Researcher: The surface this nanobody covers on guanyl-specific ribonuclease St, from Saccharopolyspora erythraea, takes in the end of a helix, a glycine-rich turn between strands, and the C-terminal strand and tail.

The target sequence is: EAPCGDTSGFEQVRLADLPPEATDTYELIEKGGPYPYPEDGTVFENREGILPDCAEGYYHEYTVKTPSGDDRGARRFVVGDGGEYFYTEDHYESFRLTIVN

The starting nanobody is: EVQLLESGGGEVQPGGSLRLSCAASGFTFGFLLLSWYRQAPGKQREWVSTIIRNGITYYAESVKGRFTISRDNAKNTLYLQMSSLRAEDTAVYYCAKLVFGGDSDGNPVLSPDYWGQGTLVTVKP

Predicted structure:
Amino acid sequence: EAPCGDTSGFEQVRLADLPPEATDTYELIEKGGPYPYPEDGTVFENREGILPDCAEGYYHEYTVKTPSGDDRGARRFVVGDGGEYFYTEDHYESFRLTIVN
Amino acid sequence: EVQLLESGGGEVQPGGSLRLSCAASGFTFGFLLLSWYRQAPGKQREWVSTIIRNGITYYAESVKGRFTISRDNAKNTLYLQMSSLRAEDTAVYYCAKLVFGGDSDGNPVLSPDYWGQGTLVTVKP
């Protein structure tokens, strides 16, 4: 696993190229909520070490809505204290680094 | 509707101190990546200091040990405490909100998204 802050091993994706619900969630996170799910804003522990290795509490998870589902679906942002937005659509099994602009 | 408003600039003698403030609205301060930049007359705007969400701080080498960045999330205010000021510190100081963006080569970098209007600091010769 990469050291904390080292995003060089991640495929990049522009926010505008993700589903439109990702932009909705991005804007909520930047405003500090309120969030639609009680799980939003909770610590993501990175126990499998897929994300760069940072101190406990560095990453927080947020739901990106899947429009047709009854549940939270598999889409998430995991956001680091350094401003990294990692996007997953497979329930934390893989991530892409989101580029805003 | 994002707004960053700097204040606290003025004239000081060499070796003096100033505290700059940046009031933010339209965002919850604890989720912003916030920085100070400065621009001396005739020069490019340069990075001064950044504070990230968990409170870790970073400084340009030219200001280490003399400047301290801090924030008060309850007041939505970023601060820059400047001490041991030198003539080279004369500049307009800007507060900036950062995002991850691509540079001209496509590399991910933290870069300013929103700027304040700036506050002038003049350190007398």

How should I read the comparisons?

Modeller: The structures are computed, and each verdict on binding is a prediction drawn from the modelled interface, with nothing measured. Every round is compared with the parent, the best design so far. Numbering runs sequentially along each chain, without an antibody scheme.

Researcher: What do G101→L and G102→L do in the binder's CDR3?

Modeller: Predicted binding is stronger, and both are carried forward. The glycines only graze the target's C-terminal end, whereas L101 rests against target V100 and N101, and L102 against target Q12 and I99. Leucine probably buries surface that glycine leaves open, though the credit cannot be divided between the mutations.

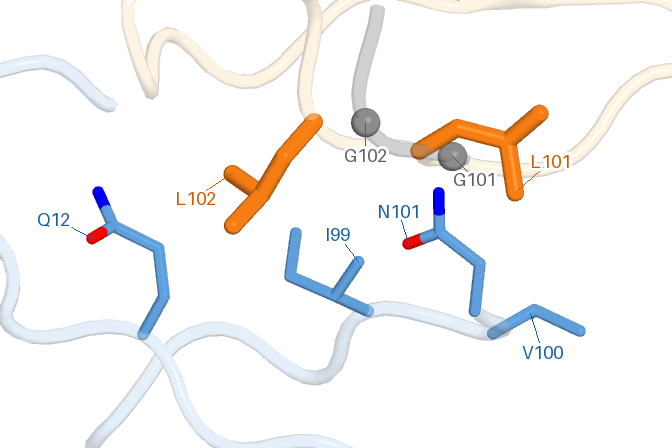
G101→L and G102→L beside target Q12, I99, V100 and N101, with old side chains gray, new ones orange and target residues blue. In every panel, a dashed line is a polar contact in that particular model; the text counts only contacts that most of the models share.

Researcher: And S104→D, in the same loop?

Modeller: It is predicted to strengthen binding and joins the parent. Neither serine nor aspartate keeps a steady contact with the target, so the contacts do not explain the gain.

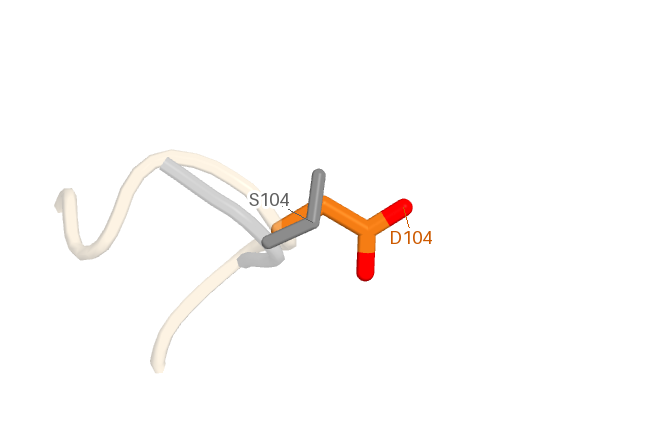
S104→D, with no target residue near enough to draw.

Researcher: What about L32→N in CDR1?

Modeller: Predicted binding is much weaker, so the parent stays. Leucine lies against target E30 in the helix, which asparagine hardly reaches. Binder T28 gains contacts with target K31 and G32, but binder F31 loses target G32, and binder I52 loses target D81 and G82. That suggests a change in seating that extends into CDR2.

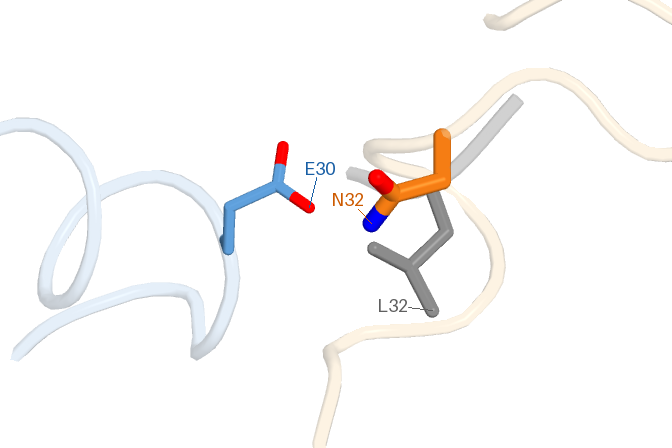
L32→N beside target E30.

Researcher: How does G106→T in CDR3 fare?

Modeller: It is predicted to weaken binding greatly and is dropped. Either residue merely brushes target Q12, which trades its packing with binder L102 for binder P108. The loop may need glycine's backbone freedom, which a branched threonine restricts, but the contacts alone do not account for so large a loss.

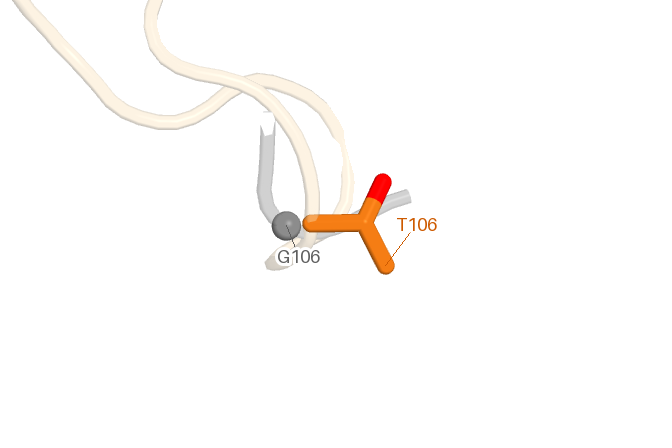
G106→T, with no target residue within drawing range.

Researcher: What happens with F29→I in CDR1 plus P108→V and S111→A in CDR3?

Modeller: Together they give stronger predicted binding and become the parent. Where proline lies on target L97, valine reaches target Q12, L97 and I99, a plausible fit for a branched nonpolar side chain. Binder R53 also gains a hydrogen bond to target Y62. Binder positions 29 and 111 have no lasting target contact before or after, but could shape their loops, so valine cannot take sole credit.

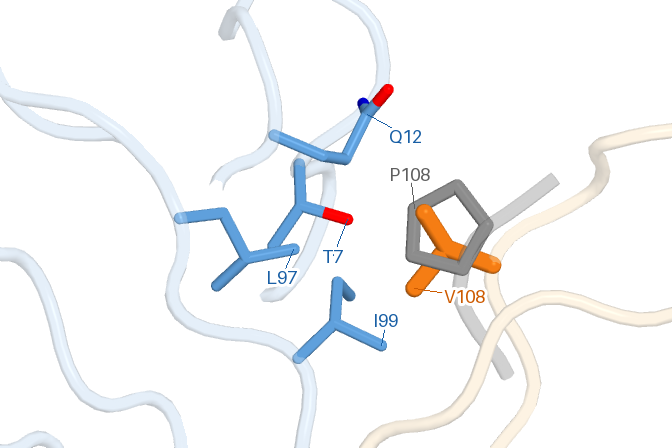
P108→V with target T7, Q12, L97 and I99.

Researcher: And L32→N paired with L110→P in CDR3?

Modeller: Predicted binding is about the same, and the pair is not kept. Here asparagine preserves the packing against target E30 and hydrogen-bonds to its backbone, while proline gives up leucine's faint touch on target G82. Binder E1 also gains a salt bridge to target K31, yet the added contacts bring no net benefit.

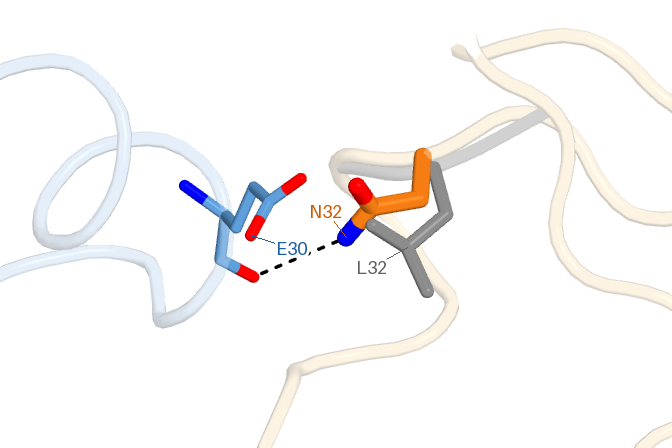
L32→N next to target E30.

Researcher: What comes of N54→H in CDR2 with F100→W and L101→F in CDR3?

Modeller: Predicted binding is far weaker, and the parent stands. Histidine retains asparagine's hydrogen bond to target D81. Tryptophan keeps the backbone bond to target V100 and adds a bond to target G82, but its packing moves from target G83 and E84 to A2 and E84. Binder F101 meets target N101 instead of V100. Binder L33, R53 and V108 all lose contacts, so the larger rings may displace the binder, though no single mutation can be blamed.

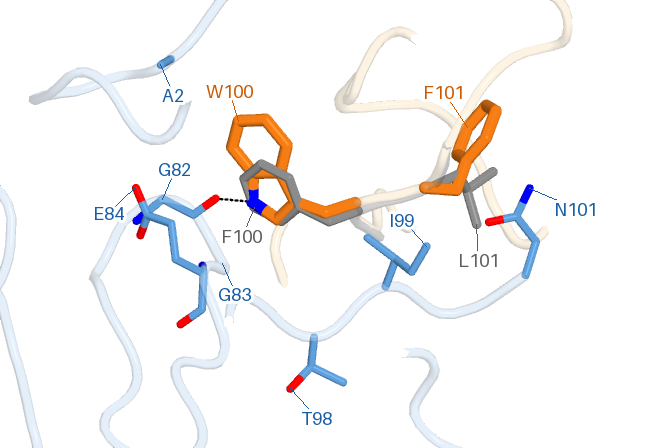
F100→W and L101→F among target A2, G82, G83, E84 and N101.

Researcher: How about F31→L in CDR1, together with N54→G and F100→Y?

Modeller: The set is predicted to weaken binding and is left behind. Leucine only skims target G32, where phenylalanine packed, and glycine forfeits the hydrogen bond and packing with target D81. Tyrosine keeps the contacts of binder F100 and reaches target L97, which binder V108 loses. Binder I52 also leaves target D81, so a looser hold on that turn is one possible cause.

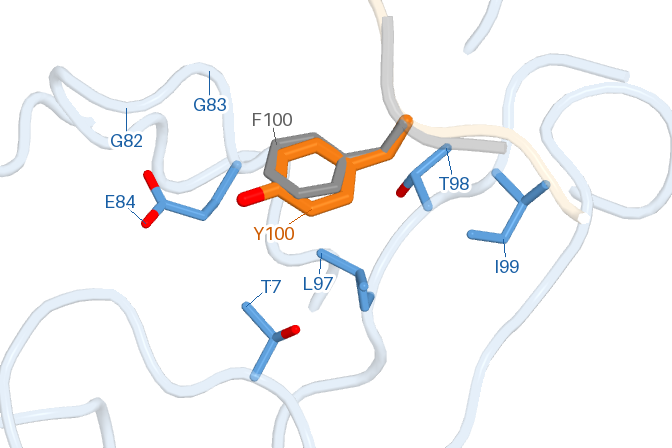
F100→Y with target G83, E84, L97 and their neighbours.

Researcher: What does L32→N do alone on the present parent?

Modeller: Predicted binding is stronger, and the mutation is adopted. Asparagine lies against target E30 as leucine does, and its amide adds a hydrogen bond to that residue's backbone. Binder T28 also settles against target K31. The same mutation did badly before F29→I, P108→V and S111→A arrived, so that set may position CDR1 to use the amide. The comparison also suggests that L110→P cancelled the benefit in the paired round.

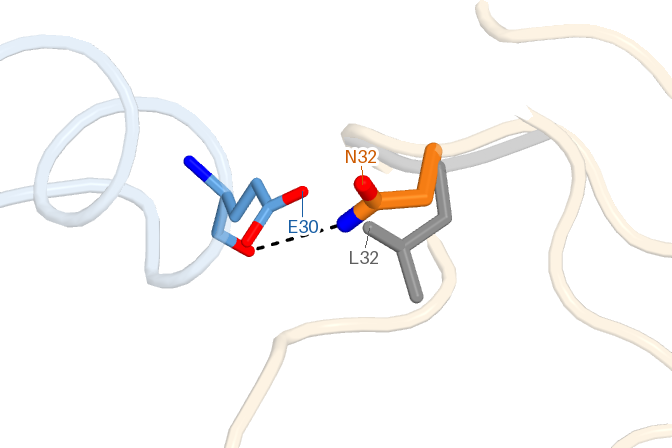
L32→N shown with target E30.

Researcher: And L101→I?

Modeller: Predicted binding is essentially unchanged, so leucine stays. Isoleucine holds target N101 but loses target V100. Nearby, binder L102 gains target Q12 while binder V108 loses target I99, which looks like an even exchange.

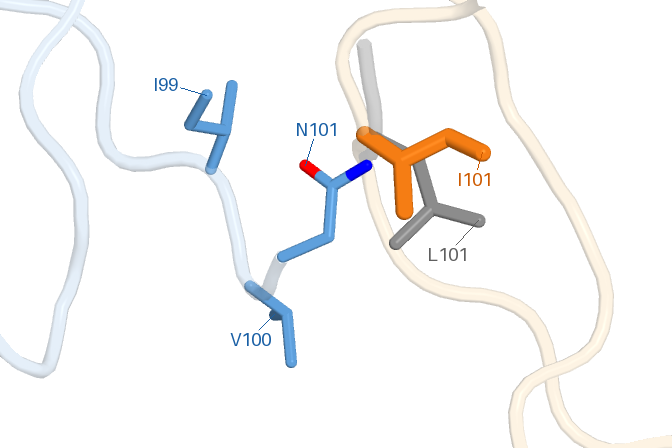
L101→I beside target I99, V100 and N101.

Researcher: What about N32→H with L101→N?

Modeller: They are predicted to weaken binding sharply, and neither is kept. Histidine preserves the hydrogen bond and packing at target E30, although binder F27 and T28 lose packing on the helix. At binder position 101, asparagine makes only glancing contact where leucine covered target V100 and N101. Losing that nonpolar cover may matter, but so may the disturbance in CDR1.

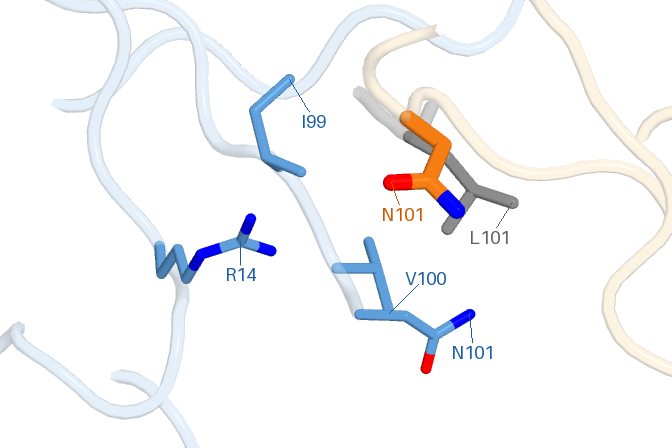
L101→N near target R14, I99, V100 and N101.

Researcher: How does R53→K in CDR2 compare?

Modeller: It leaves predicted binding about level, and arginine remains. Lysine loses the hydrogen bond to target Y62 and the contact with target V79, but still packs against target D81 and bonds to it backbone to backbone.

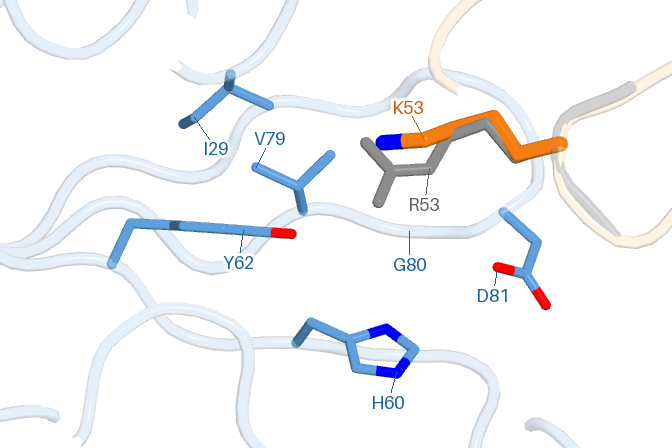
R53→K with target Y62, V79, D81 and nearby residues.

Researcher: And R53→M?

Modeller: Predicted binding hardly moves, so the parent is unchanged. Methionine lacks the bond to target Y62 but keeps the packing on target V79 and D81, and the backbone bond. Taken with lysine, this suggests that the shared hold on target D81 matters more than positive charge.

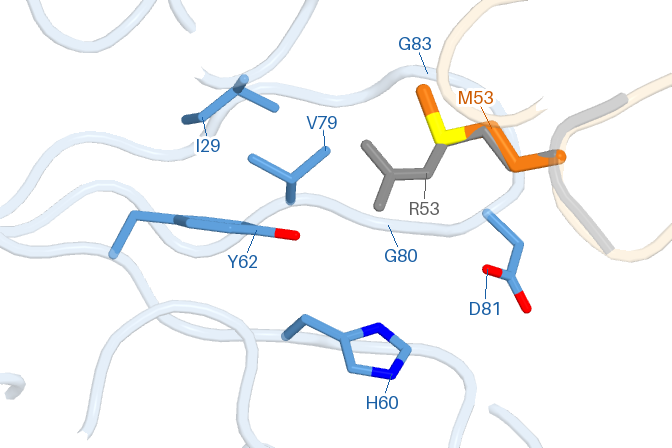
R53→M amid target H60, Y62, V79 and D81.

Researcher: What does L101→V do?

Modeller: There is no clear change in predicted binding, and it is not adopted. Like isoleucine, valine keeps target N101 and gives up target V100, with the same exchange at binder L102 and V108. Aliphatic side chains of different shapes seem to serve here.

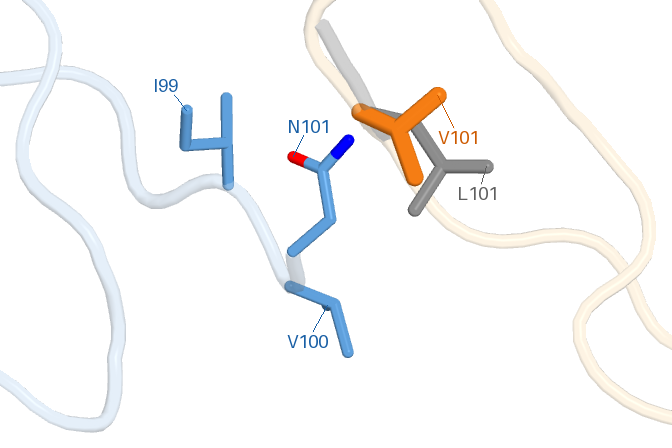
L101→V alongside target I99, V100 and N101.

Researcher: What about F31→S?

Modeller: Predicted binding stays similar, and phenylalanine is retained. Serine scarcely reaches target G32, on which the ring rested, and binder N32 loses its packing on target E30. Binder T28 shifts a hydrogen bond from the backbone of target K31 to that of E30. The ring appears dispensable in this parent.

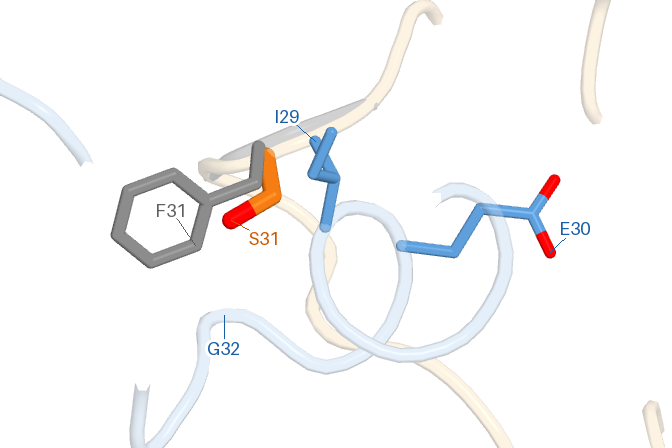
F31→S by target I29, E30 and G32.

Researcher: How does I52→E in CDR2 turn out?

Modeller: It is about neutral for predicted binding and is not carried forward. Packing moves from target D81 to G82. An acid near target D81 might seem costly, but glutamate can perhaps turn its charge toward solvent.

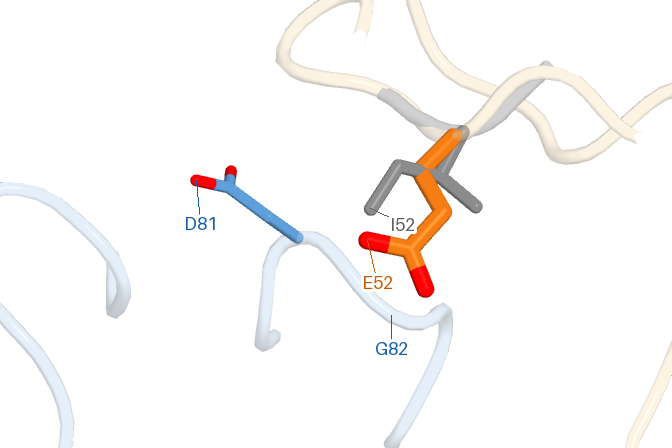
I52→E beside target D81 and G82.

Researcher: And V99→D in CDR3?

Modeller: Predicted binding is much the same, so valine stays. Aspartate still lies against target V100 and gains a hydrogen bond to target Y26, but brings its negative charge close to target E30. The bond and the repulsion may offset each other.

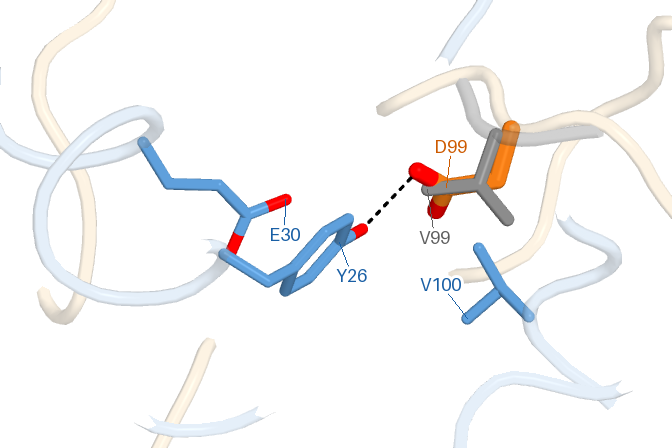
V99→D with target Y26, E30 and V100.

Researcher: What do L110→S and D113→W do in CDR3?

Modeller: They make little difference to predicted binding, and the parent holds. Serine loses leucine's slight contact with target G82. Tryptophan covers target V100 and N101, where aspartate only grazed the former, while binder V108 loses target I99. More cover on the tail brings no net gain in this pairing.

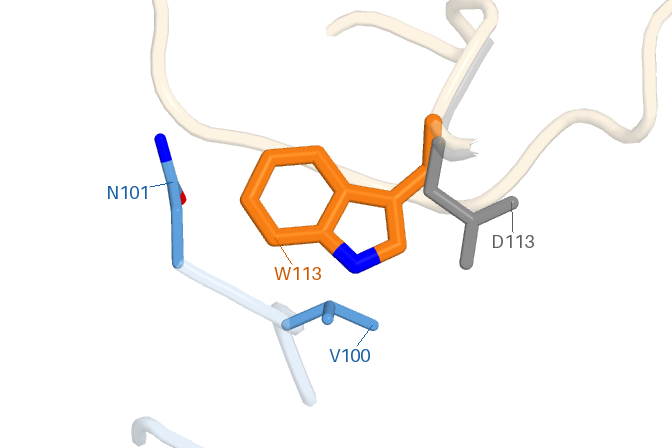
D113→W next to target V100 and N101.

Researcher: Which design is best overall?

Modeller: The one carrying F29→I, L32→N, G101→L, G102→L, S104→D, P108→V and S111→A. Its predicted binding is far stronger than the starting design's, and its interface is modelled with confidence.

Its sequence is: EVQLLESGGGEVQPGGSLRLSCAASGFTIGFNLLSWYRQAPGKQREWVSTIIRNGITYYAESVKGRFTISRDNAKNTLYLQMSSLRAEDTAVYYCAKLVFLLDDDGNVVLAPDYWGQGTLVTVKP

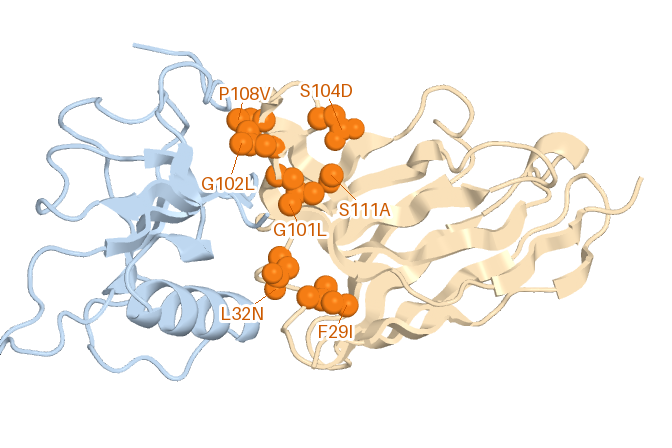
The final complex, with the target pale blue, the binder pale orange and side chains that differ from the start as orange spheres.

Researcher: So what does this target want from a binder?

Modeller: The predictions favor nonpolar CDR3 side chains over the target's C-terminal stretch: leucine, isoleucine or valine at binder position 101, with L102 and V108 against target I99. Binder F100 lies on target G83 and E84 and pairs its backbone with target V100. Aspartate is favored at binder position 104, for reasons the contacts leave open.

At the helix, they favor a hydrogen bond from binder N32 to the backbone of target E30, provided the supporting mutations are present, alongside the salt bridge from binder K97 to that glutamate. At the turn, binder positions 53 and 54 hold target D81 through hydrogen bonds and packing, and arginine, lysine or methionine all serve at 53. Binder positions 31, 52 and 99 tolerate the polar replacements tried.

The predictions argue against threonine in place of binder G106. They also disfavor the combinations that put larger rings at binder positions 54, 100 and 101, remove the side chain at 54, or pair histidine at 32 with asparagine at 101, though those mutations are judged only in groups.